Engineer: A tryptophan sits between two prolines in a loop of this site, near a helix that mixes acidic and oily side chains. The target is a DUF2202 domain-containing protein from Microthrix, and the design is a 70-residue minibinder.

Target: MDAHEPSGTLTDREIEDLLMALDDEYKARATYRQVLADFGEVRPFSNIVEAEQRHIDALLVLFERYGIEVPDDPWPGQAPRFSSIEDACQAGVQDEIDNAALYDRLLAGTEREDLLATYRNLQRASQENHLPAFERHAQPGEKGGGGRGGQGPGGEGPEGQGRGGQRRRRRSGEQGRP

Starting binder: QLERLLNALIAHMANYLRFLRRQGRRRRSASPEERRRSRRQAGVQLRVYRRFIQRYLRRAIDFLRRRRRR

Backbone model:
Amino acid sequence: MDAHEPSGTLTDREIEDLLMALDDEYKARATYRQVLADFGEVRPFSNIVEAEQRHIDALLVLFERYGIEVPDDPWPGQAPRFSSIEDACQAGVQDEIDNAALYDRLLAGTEREDLLATYRNLQRASQENHLPAFERHAQPGEKGGGGRGGQGPGGEGPEGQGRGGQRRRRRSGEQGRP
Amino acid sequence: QLERLLNALIAHMANYLRFLRRQGRRRRSASPEERRRSRRQAGVQLRVYRRFIQRYLRRAIDFLRRRRRR
């Protein structure tokens, strides 16, 4: 039924581009996991690694839709390592610039709306979210201290102020001294 | 970092070889159309793995050139 079933087969270029995008996201995830293993749970890597997983999942929807066999991730254990968080963030800046440029090429390789929508979303996340986060943490004196343990879910909107998180207080963390 | 680049090349090659082995098993039970589609994808995948190997080998060579102090 040609009028009701347009071709669902990707071109060779579209398949190659999906495989290249997936490998780039695999490498990013492995790189940021390695940073977390080397330095502990530090921002921005702890947040961005979760975003890289979501990007991989979005690409895999397209692999399943078009019947492309998914390669295993070759990067665990083989990703670059860094001597400091600042160096890792500087590399992250360059990686996000390169990632956005990759998606420019991929956007030029297809007219299919589902591929275009996915590539635009991933490029936007790289340019608007990840790149600025790495830039903020690559500056001296803006390291954040690595202490992100108090980062609550943050679901309170504007009306959340004024709750008075301390009522009577306290218990007193007094422990068994006295 | 050179050892990690070389191990990444080996891992990409291992992935390609596993892909070929899986494709060979499918051909034995697949319809003619499925076999044709599978052969086409194998050709695309081979080109992608060659691009990865060439890219990472170039990085390894560039890394070694930067380490020489001559």
């Amino acid at each position: 039924m040609d009028a009701h079933e347009p071709s669902g087969t990707l071109t060779d270029r579209e398949i190659e581009d999906l495989l290249m995008a997936l490998d780039d996201e695999y490498k990013a995830r492995a790189t940021y996991r390695q940073v977390l293993a080397d330095f502990g749970e530090v921002r921005p890597f702890s947040n961005i690694v979760e975003a890289e997983q979501r990007h991989i999942d979005a690409l895999l929807v397209l692999f399943e839709r078009y019947g492309i066999e998914v390669p295993d991730d070759p990067w665990p254990g083989q990703a670059p390592r860094f001597s400091s968080i600042e160096d890792a963030c500087q590399a992250g800046v360059q990686d996000e610039i390169d990632n956005a440029a990759l998606y420019d090429r991929l956007l030029a390789g297809t007219e299919r709306e589902d591929l275009l929508a996915t590539y635009r979303n991933l490029q936007r996340a790289s340019q608007e979210n990840h790149l600025p986060a790495f830039e903020r943490h690559a500056q001296p004196g803006e390291k954040g201290g690595g202490g992100r343990g108090g980062q609550g879910p943050g679901g309170e909107g504007p009306e959340g102020q004024g709750r008075g998180g301390q009522r009577r207080r306290r218990r007193s963390g007094e422990q068994g001294r006295p | 970092q050179l050892e990690r680049l070389l191990n990444a090349l080996i891992a990409h090659m291992a992935n390609y070889l596993r892909f070929l082995r899986r494709q060979g098993r499918r051909r034995r039970s697949a319809s003619p159309e499925e076999r044709r589609r599978s052969r086409r994808q194998a050709g695309v995948q081979l080109r992608v793995y060659r691009r990865f190997i060439q890219r990472y080998l170039r990085r390894a060579i560039d890394f070694l050139r930067r380490r020489r102090r001559r």

Analyst: The structures are computed, and each swap's effect comes from comparing predicted interfaces, so nothing here is measured. Two binder helices face the target. The first follows the loop from target Glu69 past Trp75, while the second lies against the target helix bearing Glu16, Leu19 and Asp23.

Engineer: Which way does Ala11Tyr/Phe52Arg shift the binder's affinity?

Analyst: Sharply downward, by prediction. Binder Ala11 rests on target Pro74, and Phe52 on target Met20 and Asp23. The variant has no reliable pose, so its contacts are unknown. Tyrosine may crowd the loop, or arginine may replace a ring poorly, but the two effects can't be separated.

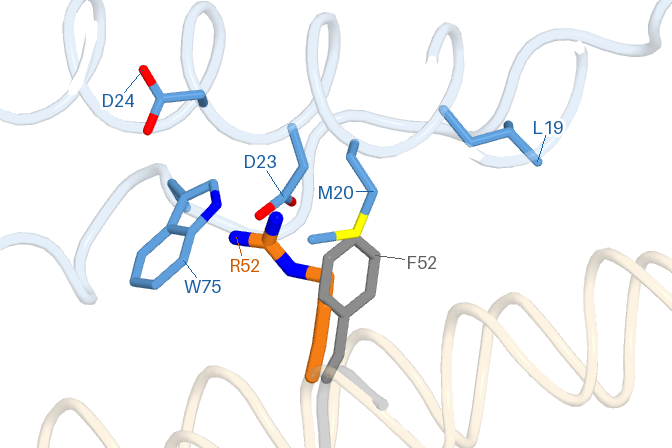
Phe52Arg, laid onto the earlier pose, near target Leu19, Met20, Asp23, Asp24 and Trp75, with the old side chain gray, the new one orange and target residues blue. Here and below, any dashes link polar atoms that lie close in one sampled model; the description keeps to bonds found in a majority of the models.

Engineer: Would Phe19Val/Phe52Trp bind more weakly than the starting design, or more strongly?

Analyst: More strongly, the prediction says, and it becomes the running best. Binder Val19 gives up phenylalanine's contact with target Glu69, while Trp52 adds target Leu19 to Met20 and Asp23. Elsewhere, binder Gln41 gains a hydrogen bond to the target's Tyr66 backbone, and binder His12 loses one to Asp23. The larger ring plausibly covers more oily surface, though either swap could be responsible.

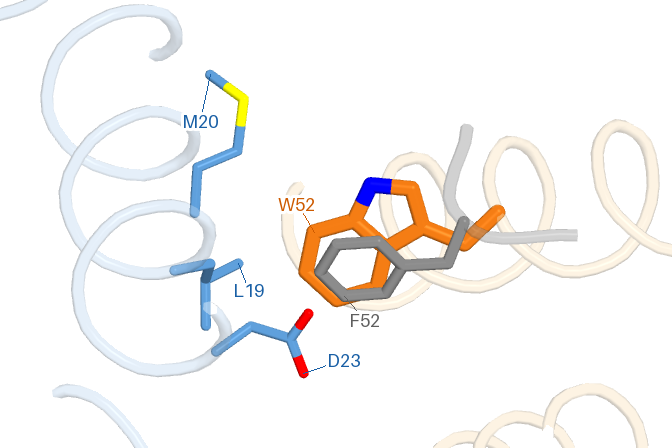
Phe52Trp beside target Leu19, Met20 and Asp23.

Engineer: Is Val48Lys a stronger or weaker binder than the running best?

Analyst: Weaker, as modelled. Binder Val48 nestles against target Glu16 and Leu19. Lysine keeps both and reaches Met20, but forms no salt bridge with Glu16. It probably brings an unpaired charge onto a mostly nonpolar patch.

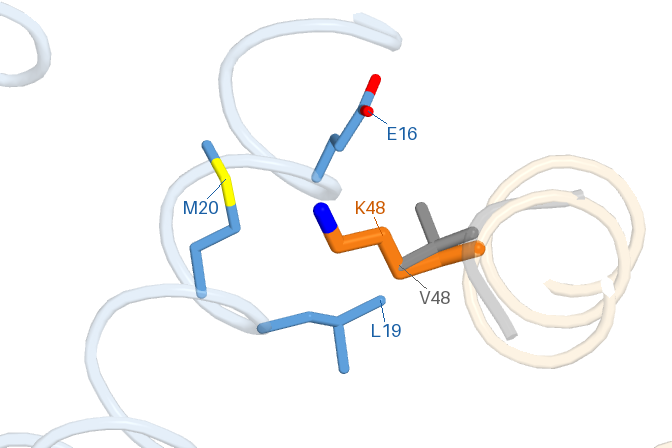
Val48Lys beside target Glu16, Leu19 and Met20.

Engineer: In which direction does Tyr49Arg move affinity?

Analyst: Predicted affinity falls steeply. Binder Tyr49 only grazes target Leu19 and Pro71, and arginine lies against Pro71 alone. So small a change in contacts doesn't explain the loss. The ring may help brace the binder's helices, or charge may be unwelcome here.

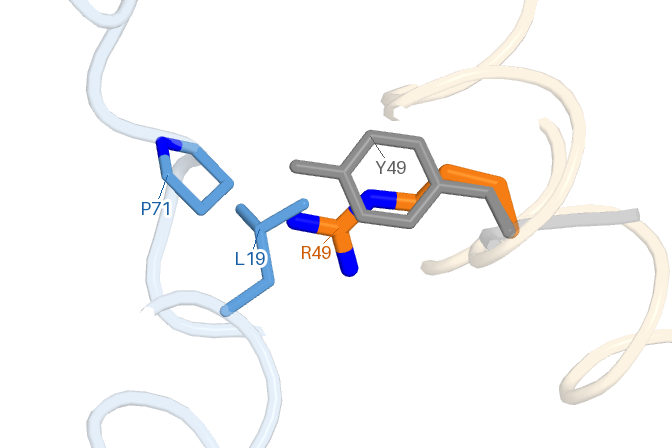
Tyr49Arg near target Leu19 and Pro71.

Engineer: Would Arg18Pro/Val44Thr bind more tightly or less?

Analyst: Less tightly, in the prediction. Binder Arg18 forms salt bridges with target Glu69 and Asp72. Proline loses both and tends to disrupt helices. Binder Val44 sits against target Asp12, Ile15 and Glu16, whereas threonine hydrogen-bonds to Asp12 and leaves Glu16. The proline is a natural suspect, but it isn't tested alone.

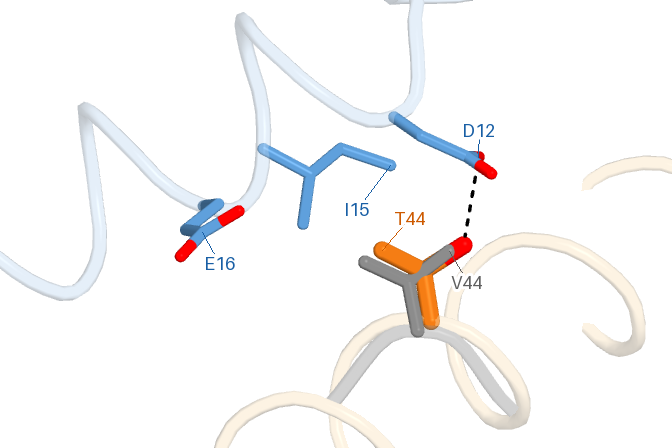
Val44Thr beside target Asp12, Ile15 and Glu16.

Engineer: Is Gln45Val/Trp52Phe stronger or weaker?

Analyst: Its computed binding is weaker. Valine keeps binder Gln45's contact with target Leu19 but cannot make its hydrogen bond to the target's Glu69 backbone. Phe52 no longer reaches Leu19. Binder His12 regains its bond to target Asp23, which apparently doesn't make up for the losses.

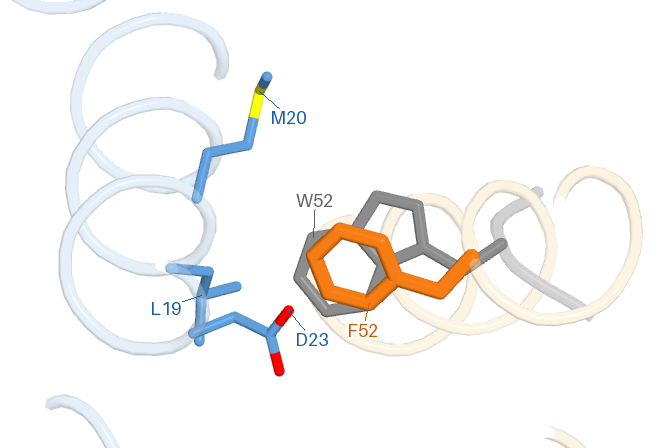
Trp52Phe beside target Leu19, Met20 and Asp23.

Engineer: Where does Tyr49Val/Arg51Ala take affinity?

Analyst: Far downward, as predicted. Binder Ala51 loses arginine's salt bridge to target Glu16, Val49 makes no lasting contact, and binder Trp52 slips off target Leu19. Both variants that remove Tyr49 fare very badly, suggesting that its ring matters, though the missing salt bridge may contribute here.

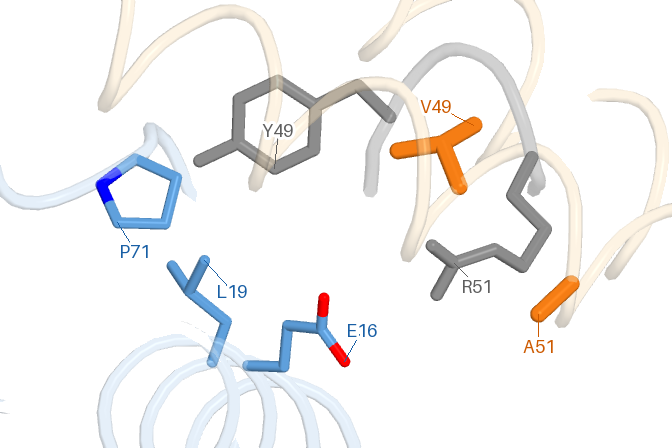
Tyr49Val/Arg51Ala near target Glu16, Leu19 and Pro71.

Engineer: Would Val44Met hold the target more weakly or more strongly?

Analyst: More weakly, in the model. Methionine keeps target Asp12 and Ile15 but trades Glu16 for Thr9, and the pose shifts. Binder Arg40 loses its salt bridge to Asp12 and its hydrogen bond to the target's Leu10 backbone. The longer side chain seems to fit only if the binder moves.

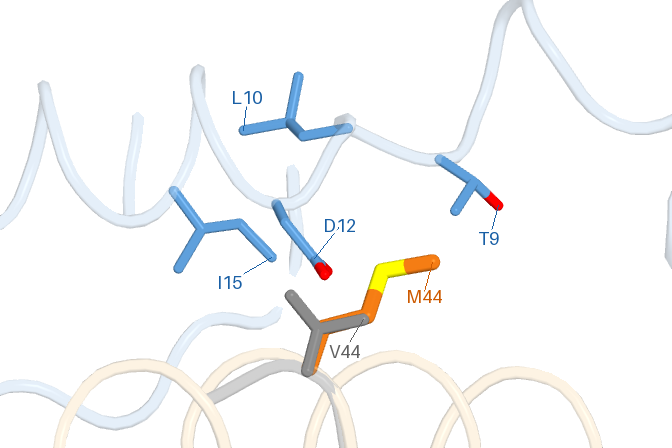
Val44Met, with the old binder laid onto the new pose, near target Thr9, Leu10, Asp12 and Ile15.

Engineer: Is Gln45Glu stronger or weaker than the running best?

Analyst: It is predicted to be weaker. Glutamate still touches target Leu19, but the hydrogen bond to the Glu69 backbone disappears. Glutamine's amide can donate a hydrogen bond, and a carboxylate cannot. That fits the valine variant too, and negative charge probably suits this acidic site poorly.

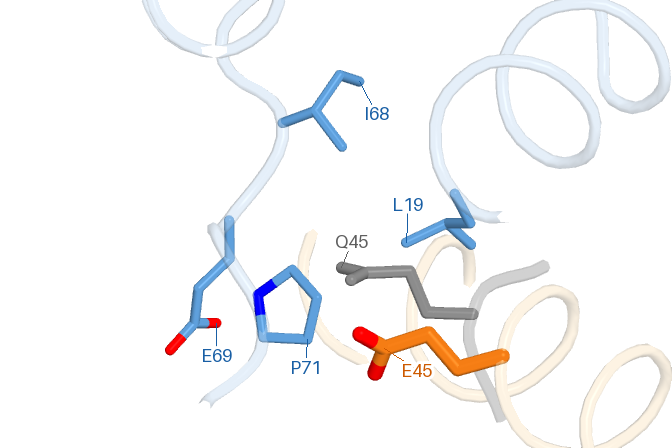
Gln45Glu near target Leu19, Ile68, Glu69 and Pro71.

Engineer: Which way does Val48Ala push affinity?

Analyst: Downward, by prediction. Alanine keeps target Glu16 but falls short of Leu19, and binder His12 loses touch with target Pro74. Taken with the lysine result, this suggests a spot that needs nonpolar bulk of about valine's size.

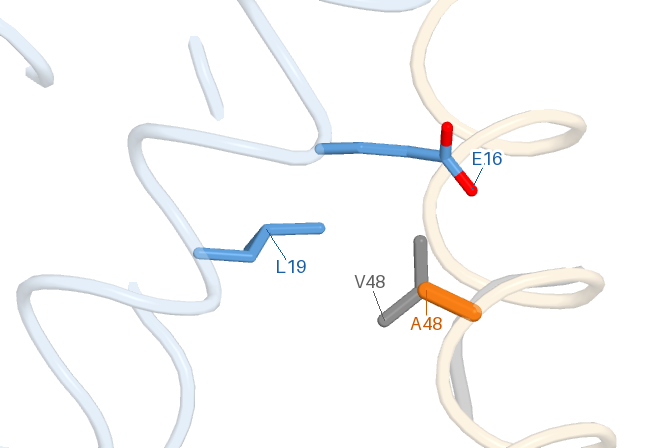
Val48Ala beside target Glu16 and Leu19.

Engineer: Would Arg22Ala bind more weakly or more strongly?

Analyst: More strongly, as computed, so it becomes the running best. Alanine still touches target Glu69, without arginine's salt bridge. Binder Arg37 and Gln41 gain hydrogen bonds to the target backbone at Tyr66 and Gly67 respectively, while binder Trp52 loses target Met20. Perhaps that bridge is dispensable because binder Arg18 already pairs with Glu69, and a small side chain lets the loop settle.

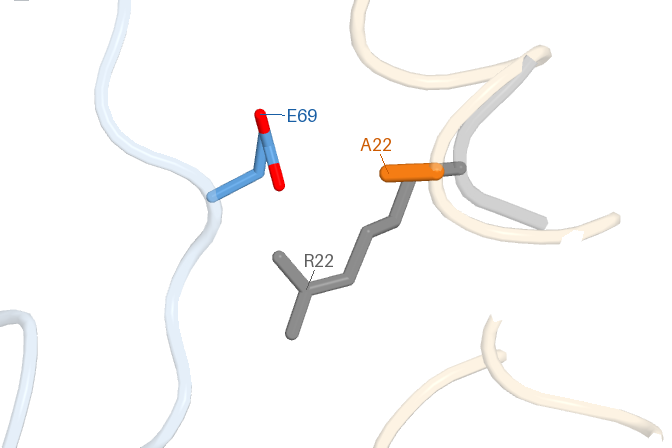
Arg22Ala, with the old binder laid onto the new pose, beside target Glu69.

Engineer: Is Ala11Arg/Gln41Asn a stronger or weaker binder?

Analyst: Weaker, the model suggests. Binder Arg11 keeps target Pro74 and adds Trp75 and a salt bridge to Asp23. Asn41 retains glutamine's contacts with target Ile15, Tyr66 and Gly67. However, the pose shifts, and binder His12, Val44 and Trp52 each lose a contact. Either the longer arginine or the shorter asparagine could be displacing the binder.

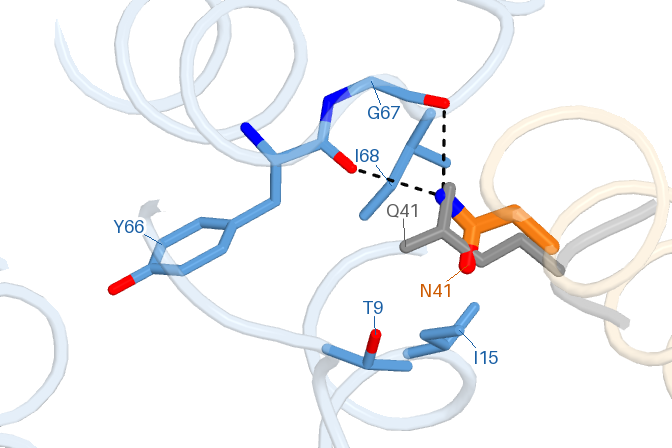
Gln41Asn near target Thr9, Ile15, Tyr66, Gly67 and Ile68.

Engineer: How does Val19Asn/Val48Gln shift affinity?

Analyst: Predicted affinity drops. Binder Val19 by now rests against target Glu69, which asparagine only brushes. Gln48 keeps target Leu19 but loses Glu16. Both swaps make a nonpolar contact polar, and the result agrees with the other changes at Val48 without isolating either swap.

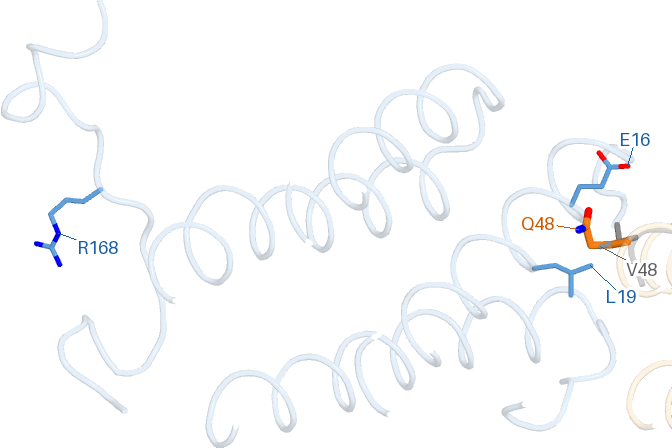
Val48Gln near target Glu16, Leu19 and Arg168.

Engineer: Would His12Tyr/Trp52Tyr bind more weakly or more strongly?

Analyst: Probably neither, since the predictions are roughly equal, and the running best stays. Binder Tyr12 keeps target Pro74 and adds a hydrogen bond to Asp23. Tyr52 gives up tryptophan's contacts with target Leu19 and Asp23, and only skims Met20. A gain and a loss may be cancelling.

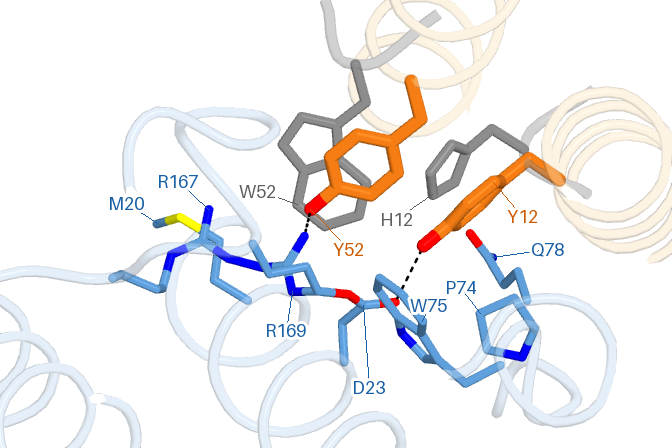
His12Tyr/Trp52Tyr near target Met20, Asp23, Pro74, Trp75, Gln78, Arg167 and Arg169.

Engineer: Is Ala8Leu/Arg37Gln stronger or weaker?

Analyst: Stronger, by prediction, and it takes over as the running best. Binder Ala8 hardly reaches target Gln78, whereas leucine lies against Pro74, Trp75 and Gln78. Gln37 trades arginine's hydrogen bond to the target's Tyr66 backbone for contact with Thr9, and the pose shifts. Covering the loop's nonpolar rings is an appealing explanation, though leucine isn't tested alone.

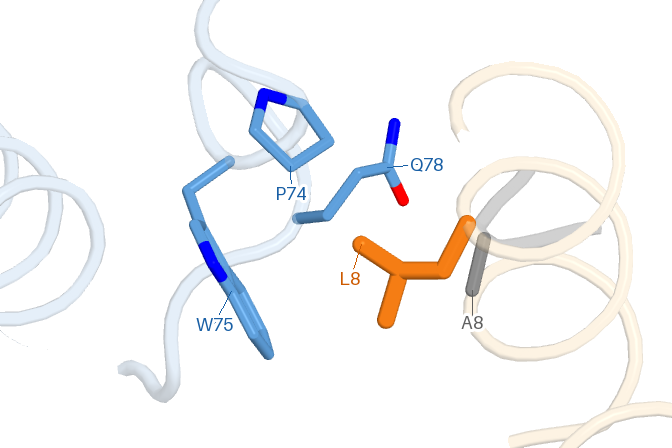
Ala8Leu beside target Pro74, Trp75 and Gln78.

Engineer: Which way does Tyr56Met move affinity?

Analyst: Predicted affinity is about unchanged, so the swap isn't kept. Binder Tyr56 only brushes target Trp75, and methionine makes no consistent contact. Binder Tyr49 loses its touch on target Leu19 at little apparent cost. Position 56 seems peripheral in this pose.

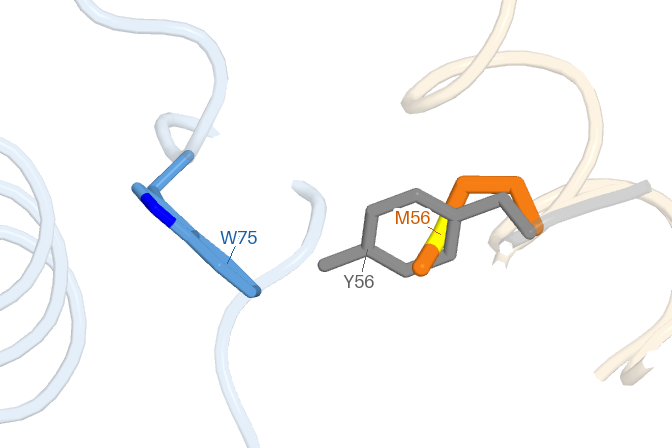
Tyr56Met near target Trp75.

Engineer: Which design comes out best overall?

Analyst: The one carrying Ala8Leu/Phe19Val/Arg22Ala/Arg37Gln/Phe52Trp. It is predicted to bind far better than the start, and its modelled interface is confident.

Final binder: QLERLLNLLIAHMANYLRVLRAQGRRRRSASPEERRQSRRQAGVQLRVYRRWIQRYLRRAIDFLRRRRRR

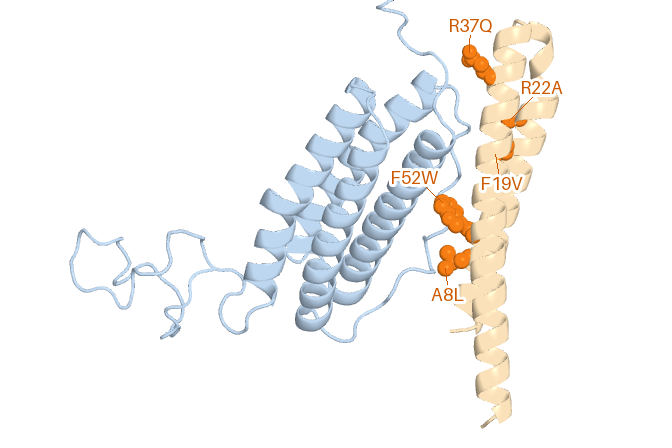
The final complex, with the target pale blue, the binder pale orange and side chains that differ from the start as orange spheres.

Engineer: What does this target want from a binder?

Analyst: The predictions favor nonpolar cover for its helix, with compact binder Val44 and Val48 over target Ile15 and Leu19, Trp52 across Leu19 and Met20, and Tyr49 retained nearby. Along the target loop, the preferred design has binder Leu8 against Pro74 and Trp75, and small Ala11 and Ala22.

Binder Gln41 and Gln45 hydrogen-bond to the target backbone, and position 45 appears to need a donor. Binder Arg18 pairs with target Glu69 and Asp72, Arg47 with Asp12, and Arg51 with Glu16, although these arginines aren't tested singly.

The predictions disfavor charge at binder positions 45, 48 and 49, a longer side chain at 44 and a smaller one at 48, and proline within the first helix looks risky. Even on this acidic surface, an extra salt bridge seems to be worth less than keeping the close fit.